# Recognition of RhaR by an antibody Fv

The starting design is an antibody Fv set against a largely helical surface of RhaR, an HTH-type transcriptional activator from Pseudomonas. Nothing here is measured: every structure and outcome is a computed prediction.

Target: MAYSQQNAARATVTPTPKKNAGGLSPQRERLVKQLILERLGETLEVTELANACSLSRSHFSRAFKCSTGLSPQEWIREQRINRAKLLIQHTDLSLTQISLECGFCDQAHFCHMFTRSEGINPFAWRCRTVRAISHATR

Starting design: VH: EVQLVQSGAEVKKPGASVKVSCKASGYLFTLYRIYWVRQAPGQGLEWIGEISPRFLSTNFNEKFKSRATLTVDTSTSTAYLELSSLRSEDTAVYYCARRSMIEYWGQGTLVTVSS VL: DIQMTQSPSSLSASVGDRVTITCKASQNIGKNGAWFQQKPGKAPKGLIRSATTLQSGVPSRFSGSGSGTDFTLTISSLQPEDFATYYCQQRYLNSLTFGQGTKVEIK

Predicted starting complex, target first:
Amino acid sequence: MAYSQQNAARATVTPTPKKNAGGLSPQRERLVKQLILERLGETLEVTELANACSLSRSHFSRAFKCSTGLSPQEWIREQRINRAKLLIQHTDLSLTQISLECGFCDQAHFCHMFTRSEGINPFAWRCRTVRAISHATR
Amino acid sequence: EVQLVQSGAEVKKPGASVKVSCKASGYLFTLYRIYWVRQAPGQGLEWIGEISPRFLSTNFNEKFKSRATLTVDTSTSTAYLELSSLRSEDTAVYYCARRSMIEYWGQGTLVTVSS
Amino acid sequence: DIQMTQSPSSLSASVGDRVTITCKASQNIGKNGAWFQQKPGKAPKGLIRSATTLQSGVPSRFSGSGSGTDFTLTISSLQPEDFATYYCQQRYLNSLTFGQGTKVEIK
């Protein structure tokens, strides 16, 4: 698969700084991370993210892991859990609503992934967080 | 409760500009994009563009790109659409909406462009 | 831009009828299709997200199917409150467009 942006946008020879071999360019990394962060609550397929970077799926996945240390799917999951923690801390949304807002297929899947990440289920995590905030403000 | 409350109806002359506000409440404003849609009388829905309150990035329908400006004020959790060089065919109800799995829409703002 | 071609533009049906509305995307959008209902004087209401997923609070008589370029909204048994205009929508990456709409009228 050709790099169409590289071929079409760069008709002139320019000095190039050494790129991170096998990783995403800084521009592509910013683009894809912004897409993920703004689309967490939506369906995001790796092929769609690769297309946004003008890369094949396999090339994108390798480059993303090289740049971030995680596969695209692992990185997305991490951001969804981080979003869930923010929503627990700052809103009164139910856990069902939070799972949907963060792009989990259902509450059971959300609870499983959250527990795997945080070591306790999101209900217990909410109770612990509410107690910690109350103590800090007293 | 998530709410998007839009500014009131406006009457404008051709060639003027209009700025419609969309005040969000009940959620973390910077987590979600806001998009804008209009509907001319008896017509379908037409996407204008969207803005990220977090990154301030925008995407536009090419039809509107030269005339539409999207901004946000994170301190007041308010999004704005400004449309310039108004013509009579810009008469429509303008909606803001939160881009998310659970969609929330403003009540709409009627903009009438007449001489 | 990705165009969504919606069919039919209008239809008449009786209470209890099965209603099918279709939408064709000008390119493959995967599962990035949605369906909205709009009643006169009101903002649109989401019915289906991600092509097939029913929104919370939407009656089970509504269903969505399809992926890629061809999407279908089905109302299995039309009710009087289902008289409305229906729109498909694509939200692939950085663009968002609506179909032309289908007005469902009760016979």

Numbering is sequential along each chain. Heavy Arg33, Arg99 and Arg98 form salt bridges with target Glu38, Glu42 and Glu101, respectively. Heavy CDR-H1 lies against the helix bearing target Arg83, while the light chain gathers around target Glu48.

## Heavy F55Y and light Y92E

Heavy Phe55, in CDR-H2, rests on target Gln34, Leu37 and Glu38. Light Tyr92, in CDR-L3, covers target Glu48 and hydrogen-bonds to Asn51. With both replaced, predicted binding is much weaker. No reliable arrangement emerges, although placing a carboxylate beside Glu48 is a plausible liability.

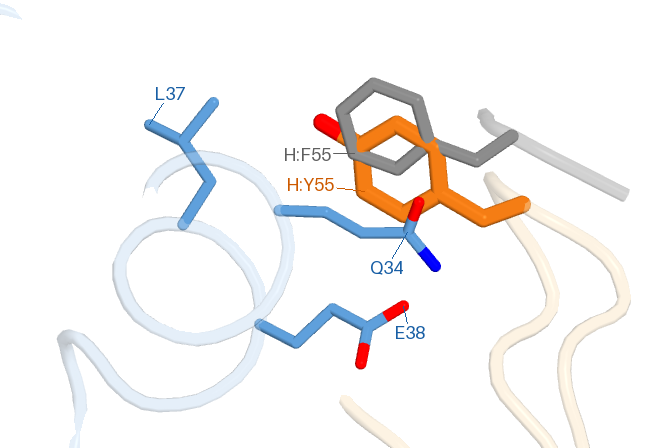
Heavy F55Y beside target Gln34, Leu37 and Glu38, with the old side chain gray, the new one orange and target residues blue. Each close-up shows one of several predicted models, with close polar atoms joined by dashes; only those that persist from model to model count as bonds in the text.

## Heavy Y32F and light Y92E

Heavy Tyr32, in CDR-H1, hydrogen-bonds to target Glu101, and light Tyr92 meets Glu48 and Asn51. This pair is computed to be unfavorable. Phe32 keeps only packing against Glu101, while Glu92 loses the Asn51 bond and sits near Glu48, where repulsion seems likely.

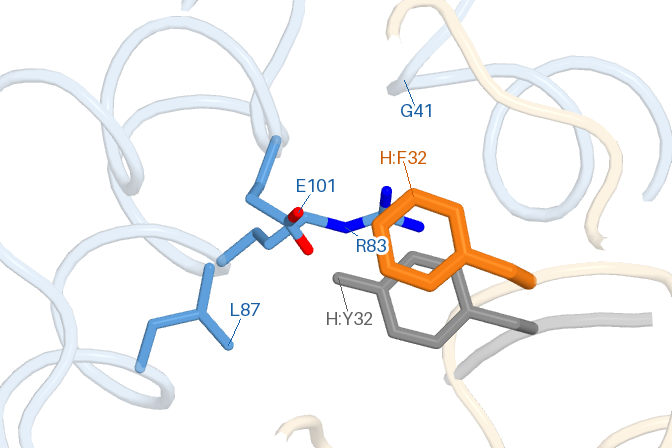
Heavy Y32F with target Arg83, Leu87 and Glu101.

## Heavy Y32R and light R49L

Heavy Tyr32 bonds to target Glu101, and light Arg49, in the framework, grazes Leu100. The design ranks worse. Leu49 makes no lasting contact. Arg32 forms a salt bridge with Glu101 but also approaches target Arg83, whose positive charge may cancel the benefit.

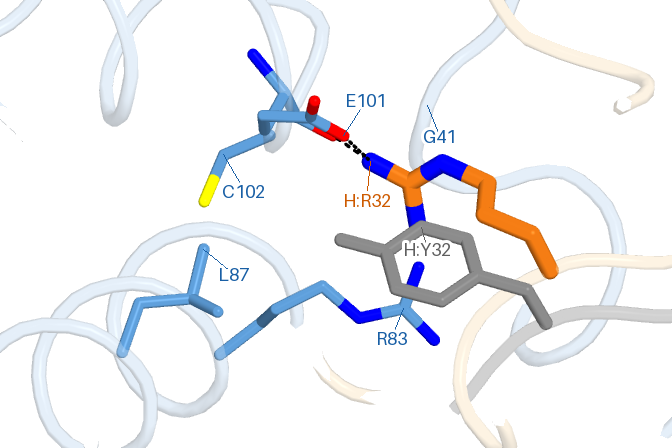
Heavy Y32R with target Arg83, Leu87 and Glu101.

## Heavy F55H and heavy I102E

Heavy Phe55 lies across target Gln34, Leu37 and Glu38, while heavy Ile102, in CDR-H3, brushes Leu100 and Glu101. The substitutions are predicted to diminish binding sharply. The model settles on no trustworthy complex; reduced hydrophobic cover and an acid near Glu101 are both possible causes.

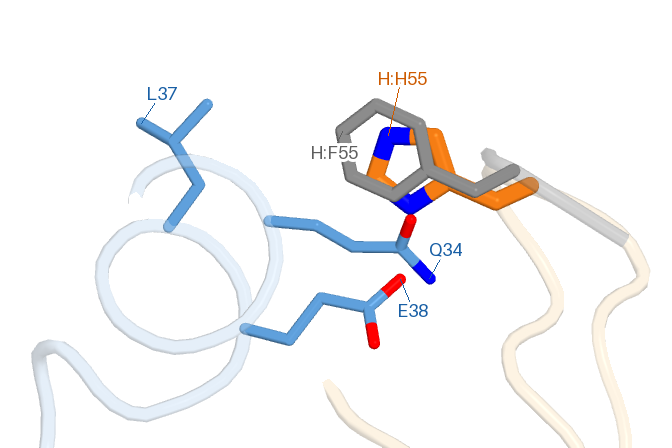
Heavy F55H with target Gln34, Leu37 and Glu38.

## Heavy Y32K and heavy E50D

Heavy Tyr32 reaches target Glu101, whereas heavy Glu50 has no regular target partner. Predicted binding is weaker. Asp50 also stays out of contact. Like arginine, Lys32 pairs with Glu101 but comes close to target Arg83, again suggesting a poor site for positive charge.

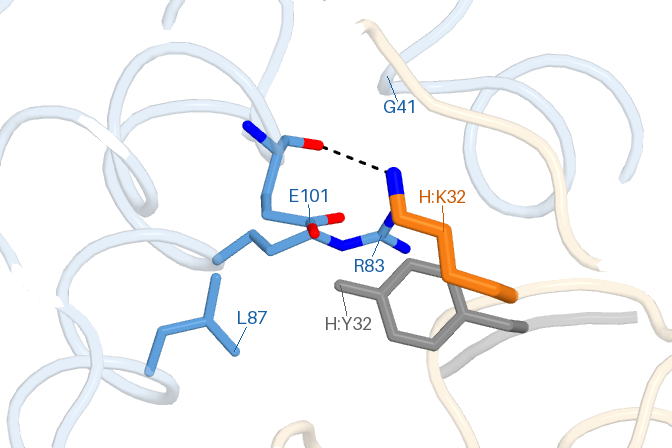
Heavy Y32K with target Arg83, Leu87 and Glu101.

## Heavy R98K and heavy S100R

In CDR-H3, heavy Arg98 holds the salt bridge to target Glu101, and heavy Ser100 has no consistent contact. This design ranks far worse, and its placement is uncertain. Lysine may not reproduce arginine's reach, or Arg100 may crowd the loop.

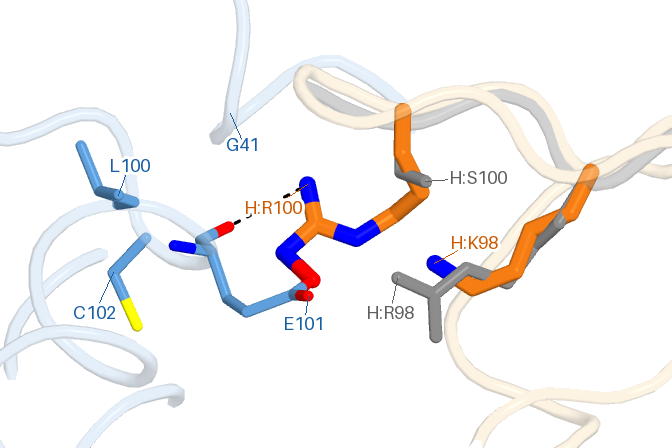
Heavy R98K and S100R with target Gly41, Leu100 and Glu101.

## Heavy F55Y and heavy I102R

Heavy Phe55 covers target Gln34, Leu37 and Glu38, and heavy Ile102 skims Leu100 and Glu101. The variant is predicted to bind worse. Arg102 finds no partner, and Tyr55 no longer packs against Leu37, perhaps because its hydroxyl displaces the ring.

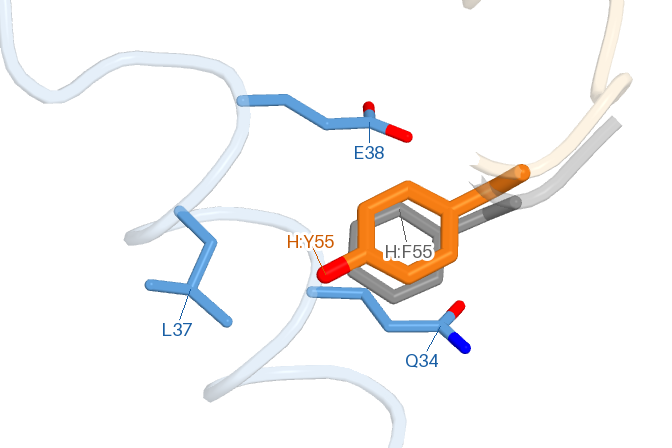
Heavy F55Y with target Gln34, Leu37 and Glu38.

## Light L93V and light N94D

Light Leu93 sits against target Glu48 and Ala52, its backbone bonding to Arg39; light Asn94 grazes Leu35. The change is computed to be unfavorable. Val93 makes only glancing contacts and Asp94 none that persist, so the shorter valine probably underfills the site.

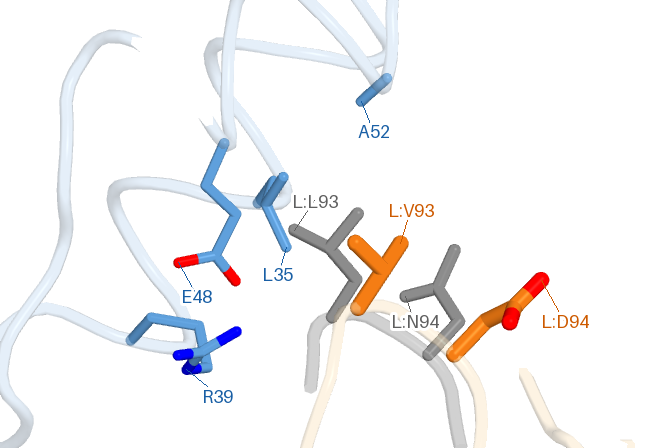
Light L93V and N94D with target Leu35, Arg39, Glu48 and Ala52.

## Heavy R54K and light L93H

Heavy Arg54 lightly meets target Leu37, and light Leu93 contacts Arg39, Glu48 and Ala52. Predicted binding is weaker. Lys54 loses touch with the target. His93 adds a backbone bond to Glu48 but stops packing against it, hinting that leucine's shape fits better.

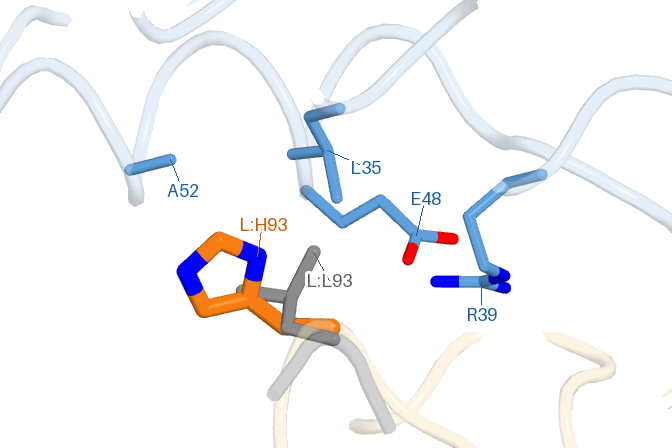
Light L93H with target Leu35, Arg39, Glu48 and Ala52.

## Heavy R33K and heavy M101N

Heavy Arg33 pairs with target Glu38. Heavy Met101, in CDR-H3, lies among target Gly41, Glu42, Leu100 and Gly103. Predicted binding is much stronger, making this the best design so far, and both substitutions are kept.

Lys33 preserves the salt bridge, while Asn101 hydrogen-bonds to the backbones of Gly41 and Leu100. An amide can satisfy exposed backbone groups as methionine cannot, but neither substitution is tested alone.

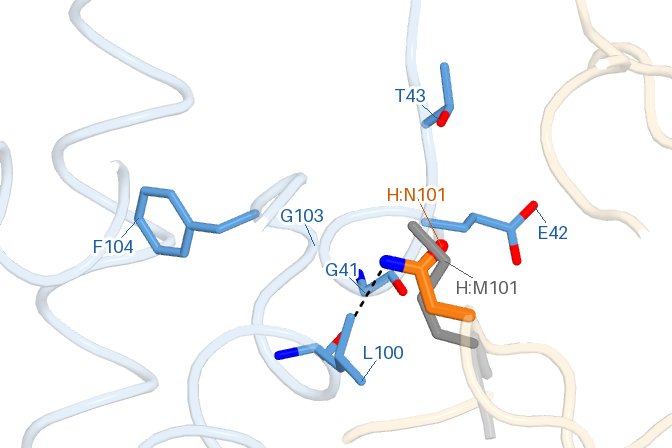
Heavy M101N with target Gly41, Glu42, Leu100 and Gly103.

## Heavy F55Q and light Y92Q

Heavy Phe55 spans target Gln34, Leu37 and Glu38, and light Tyr92 engages Glu48 and Asn51. The design ranks far below the best design so far. Gln55 retains only Gln34, and Gln92 only Glu48. Flexible amides apparently cannot replace the broad faces of both rings.

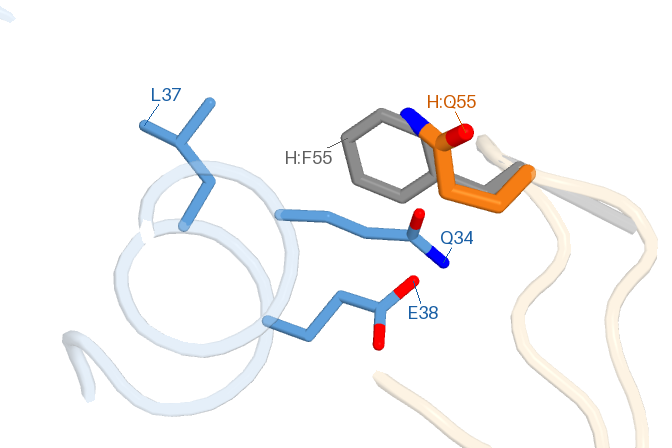
Heavy F55Q with target Gln34, Leu37 and Glu38.

## Heavy Y32T and heavy R99H

Heavy Tyr32 bonds to target Glu101, and heavy Arg99 pairs with Glu42 while lying near positive Arg39. Predicted binding is essentially unchanged, and the pair is not kept. Thr32 gives up Glu101, His99 hydrogen-bonds to Glu42, and heavy Lys33 loses its salt bridge. Relief of repulsion from Arg39 may offset the losses.

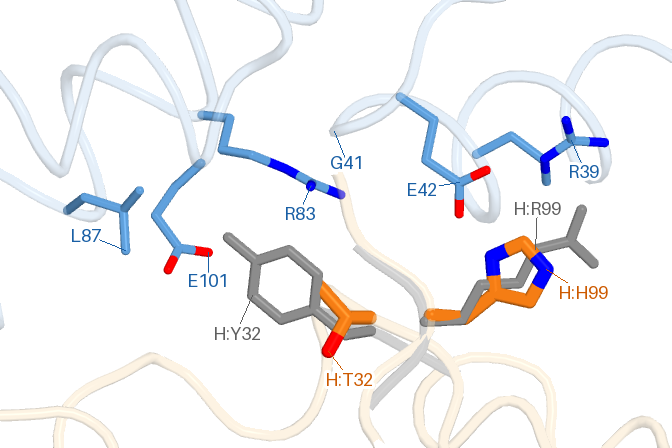
Heavy Y32T and R99H with target Arg39, Glu42, Arg83 and Glu101.

## Heavy R99Y and heavy N101A

Heavy Arg99 sits by target Arg39 and Glu42, and heavy Asn101 bonds to the Gly41 and Leu100 backbones. The design ranks about level and is set aside. Ala101 loses those bonds, but Tyr99 hydrogen-bonds to both Arg39 and Glu42. The effects may balance, or Asn101's bonds may matter less than they appear to.

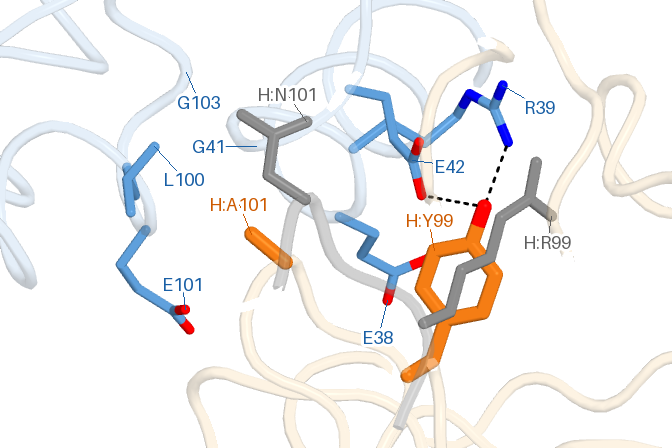
Heavy R99Y and N101A with target Arg39, Gly41, Glu42 and Leu100.

## Heavy S100G and light G30L

Heavy Ser100 skims target Gly41 and Glu42, and light Gly30, in CDR-L1, just reaches Glu45. The substitutions are predicted to boost binding, and both pass into the best design so far.

Leu30 settles against target Glu45, Thr47 and Glu48, plausibly filling space that glycine left empty. Gly100 remains peripheral but may let its loop adjust, since heavy Asn101 shifts its packing to Leu100.

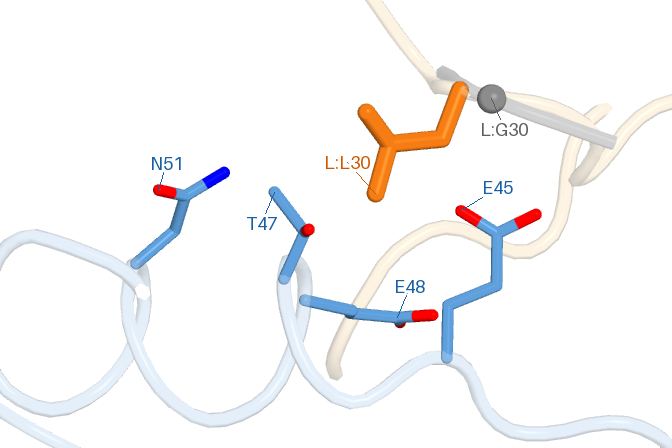
Light G30L with target Glu45, Thr47 and Glu48.

## Heavy L31W and heavy Y32F

Heavy Leu31 touches target Arg83 through packing and a backbone bond, and heavy Tyr32 hydrogen-bonds to Glu101. This design ranks better and becomes the best design so far.

Trp31 keeps Arg83 and extends over Leu86 and Leu87, although heavy Leu28 loses contacts nearby. Phe32 leans on Glu101 without bonding. The indole's cover of the leucines is the likeliest gain, though the pair is not separated.

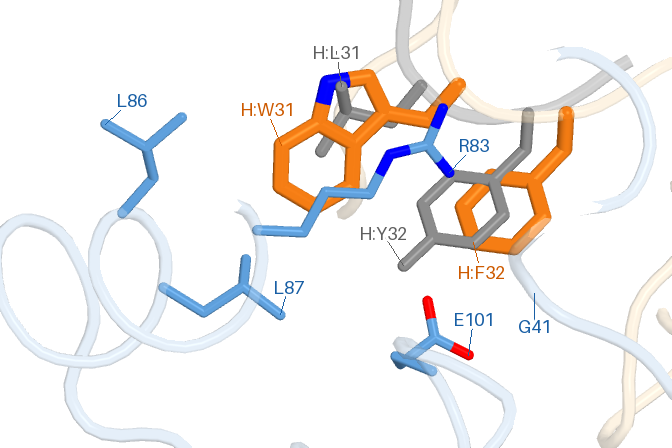
Heavy L31W and Y32F with target Arg83, Leu86, Leu87 and Glu101.

## Heavy R98S and light L30F

Heavy Arg98 pairs with target Glu101, and light Leu30 fits against Glu45, Thr47 and Glu48. The result is computed to be strongly unfavorable. Ser98 makes no stable contact, and Phe30 loses Glu45. Both designs replacing Arg98 fall steeply, suggesting that its salt bridge anchors CDR-H3.

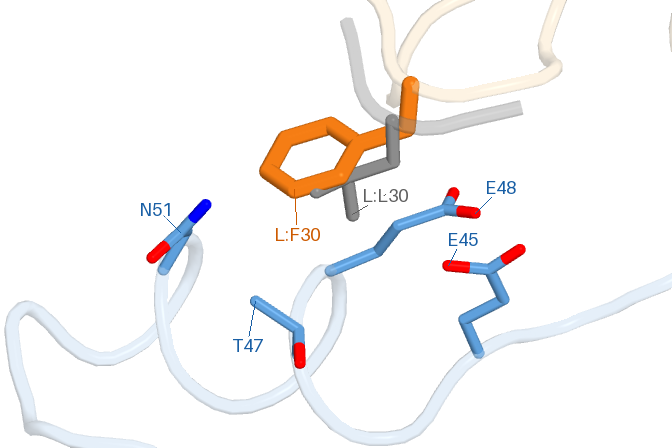
Light L30F with target Glu45, Thr47 and Glu48.

## Heavy W31D and light N32R

Heavy Trp31 covers target Arg83, Leu86 and Leu87, and light Asn32 hydrogen-bonds to Arg39 and Glu48. The variant is predicted to bind worse. Asp31 pairs with Arg83 but leaves the leucines; light Arg32 bridges to Glu42 and Glu48 but nears Arg39. The new salt bridges seemingly cannot repay the lost cover and added repulsion.

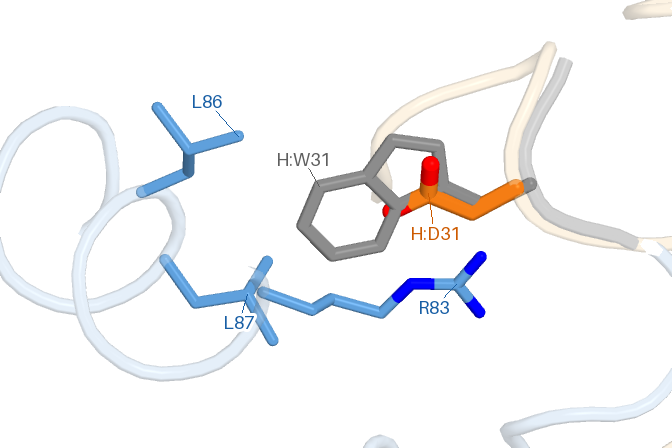
Heavy W31D with target Arg83, Leu86 and Leu87.

## The best design overall

The best design carries heavy L31W, Y32F, R33K, S100G and M101N with light G30L. It is predicted to bind far better than the start, with a confidently modelled interface.

Final design: VH: EVQLVQSGAEVKKPGASVKVSCKASGYLFTWFKIYWVRQAPGQGLEWIGEISPRFLSTNFNEKFKSRATLTVDTSTSTAYLELSSLRSEDTAVYYCARRGNIEYWGQGTLVTVSS VL: DIQMTQSPSSLSASVGDRVTITCKASQNILKNGAWFQQKPGKAPKGLIRSATTLQSGVPSRFSGSGSGTDFTLTISSLQPEDFATYYCQQRYLNSLTFGQGTKVEIK

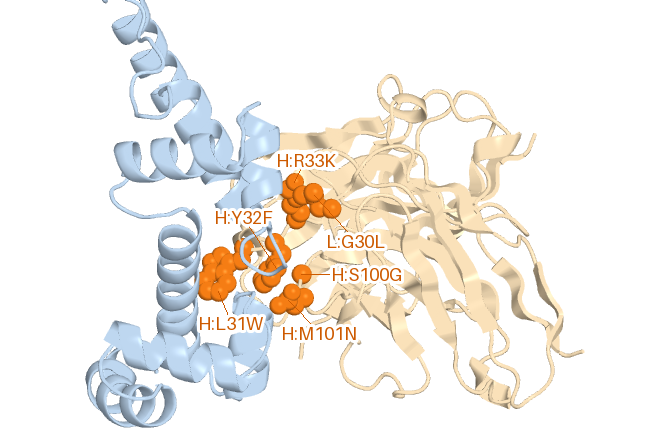
The whole final complex, with the target pale blue, the binder pale orange and side chains that differ from the start as orange spheres.

## What RhaR wants from a binder

Because the substitutions come in pairs, each preference is an inference. The predictions favor arginine at heavy 98 facing target Glu101, and lysine at heavy 33 facing Glu38. Asparagine at heavy 101 suits the backbone around target Gly41 and Leu100. Heavy 99, between target Arg39 and Glu42, appears to accept neutral hydrogen-bonding rings as well as arginine.

They also favor well-fitted bulky side chains. On the heavy chain, these are Trp31 over target Leu86 and Leu87, and Phe55 over Leu37. On the light chain, Leu30, Tyr92 and Leu93 surround target Glu48.

The predictions discourage replacing heavy Arg98, making heavy 55 more polar, shortening light Leu93 or placing an acid at light 92. Positive charge also fares poorly at heavy 32, near target Arg83, and at light 32, near target Arg39. On this mixed surface, a new salt bridge seems to offer little when it brings a like charge close.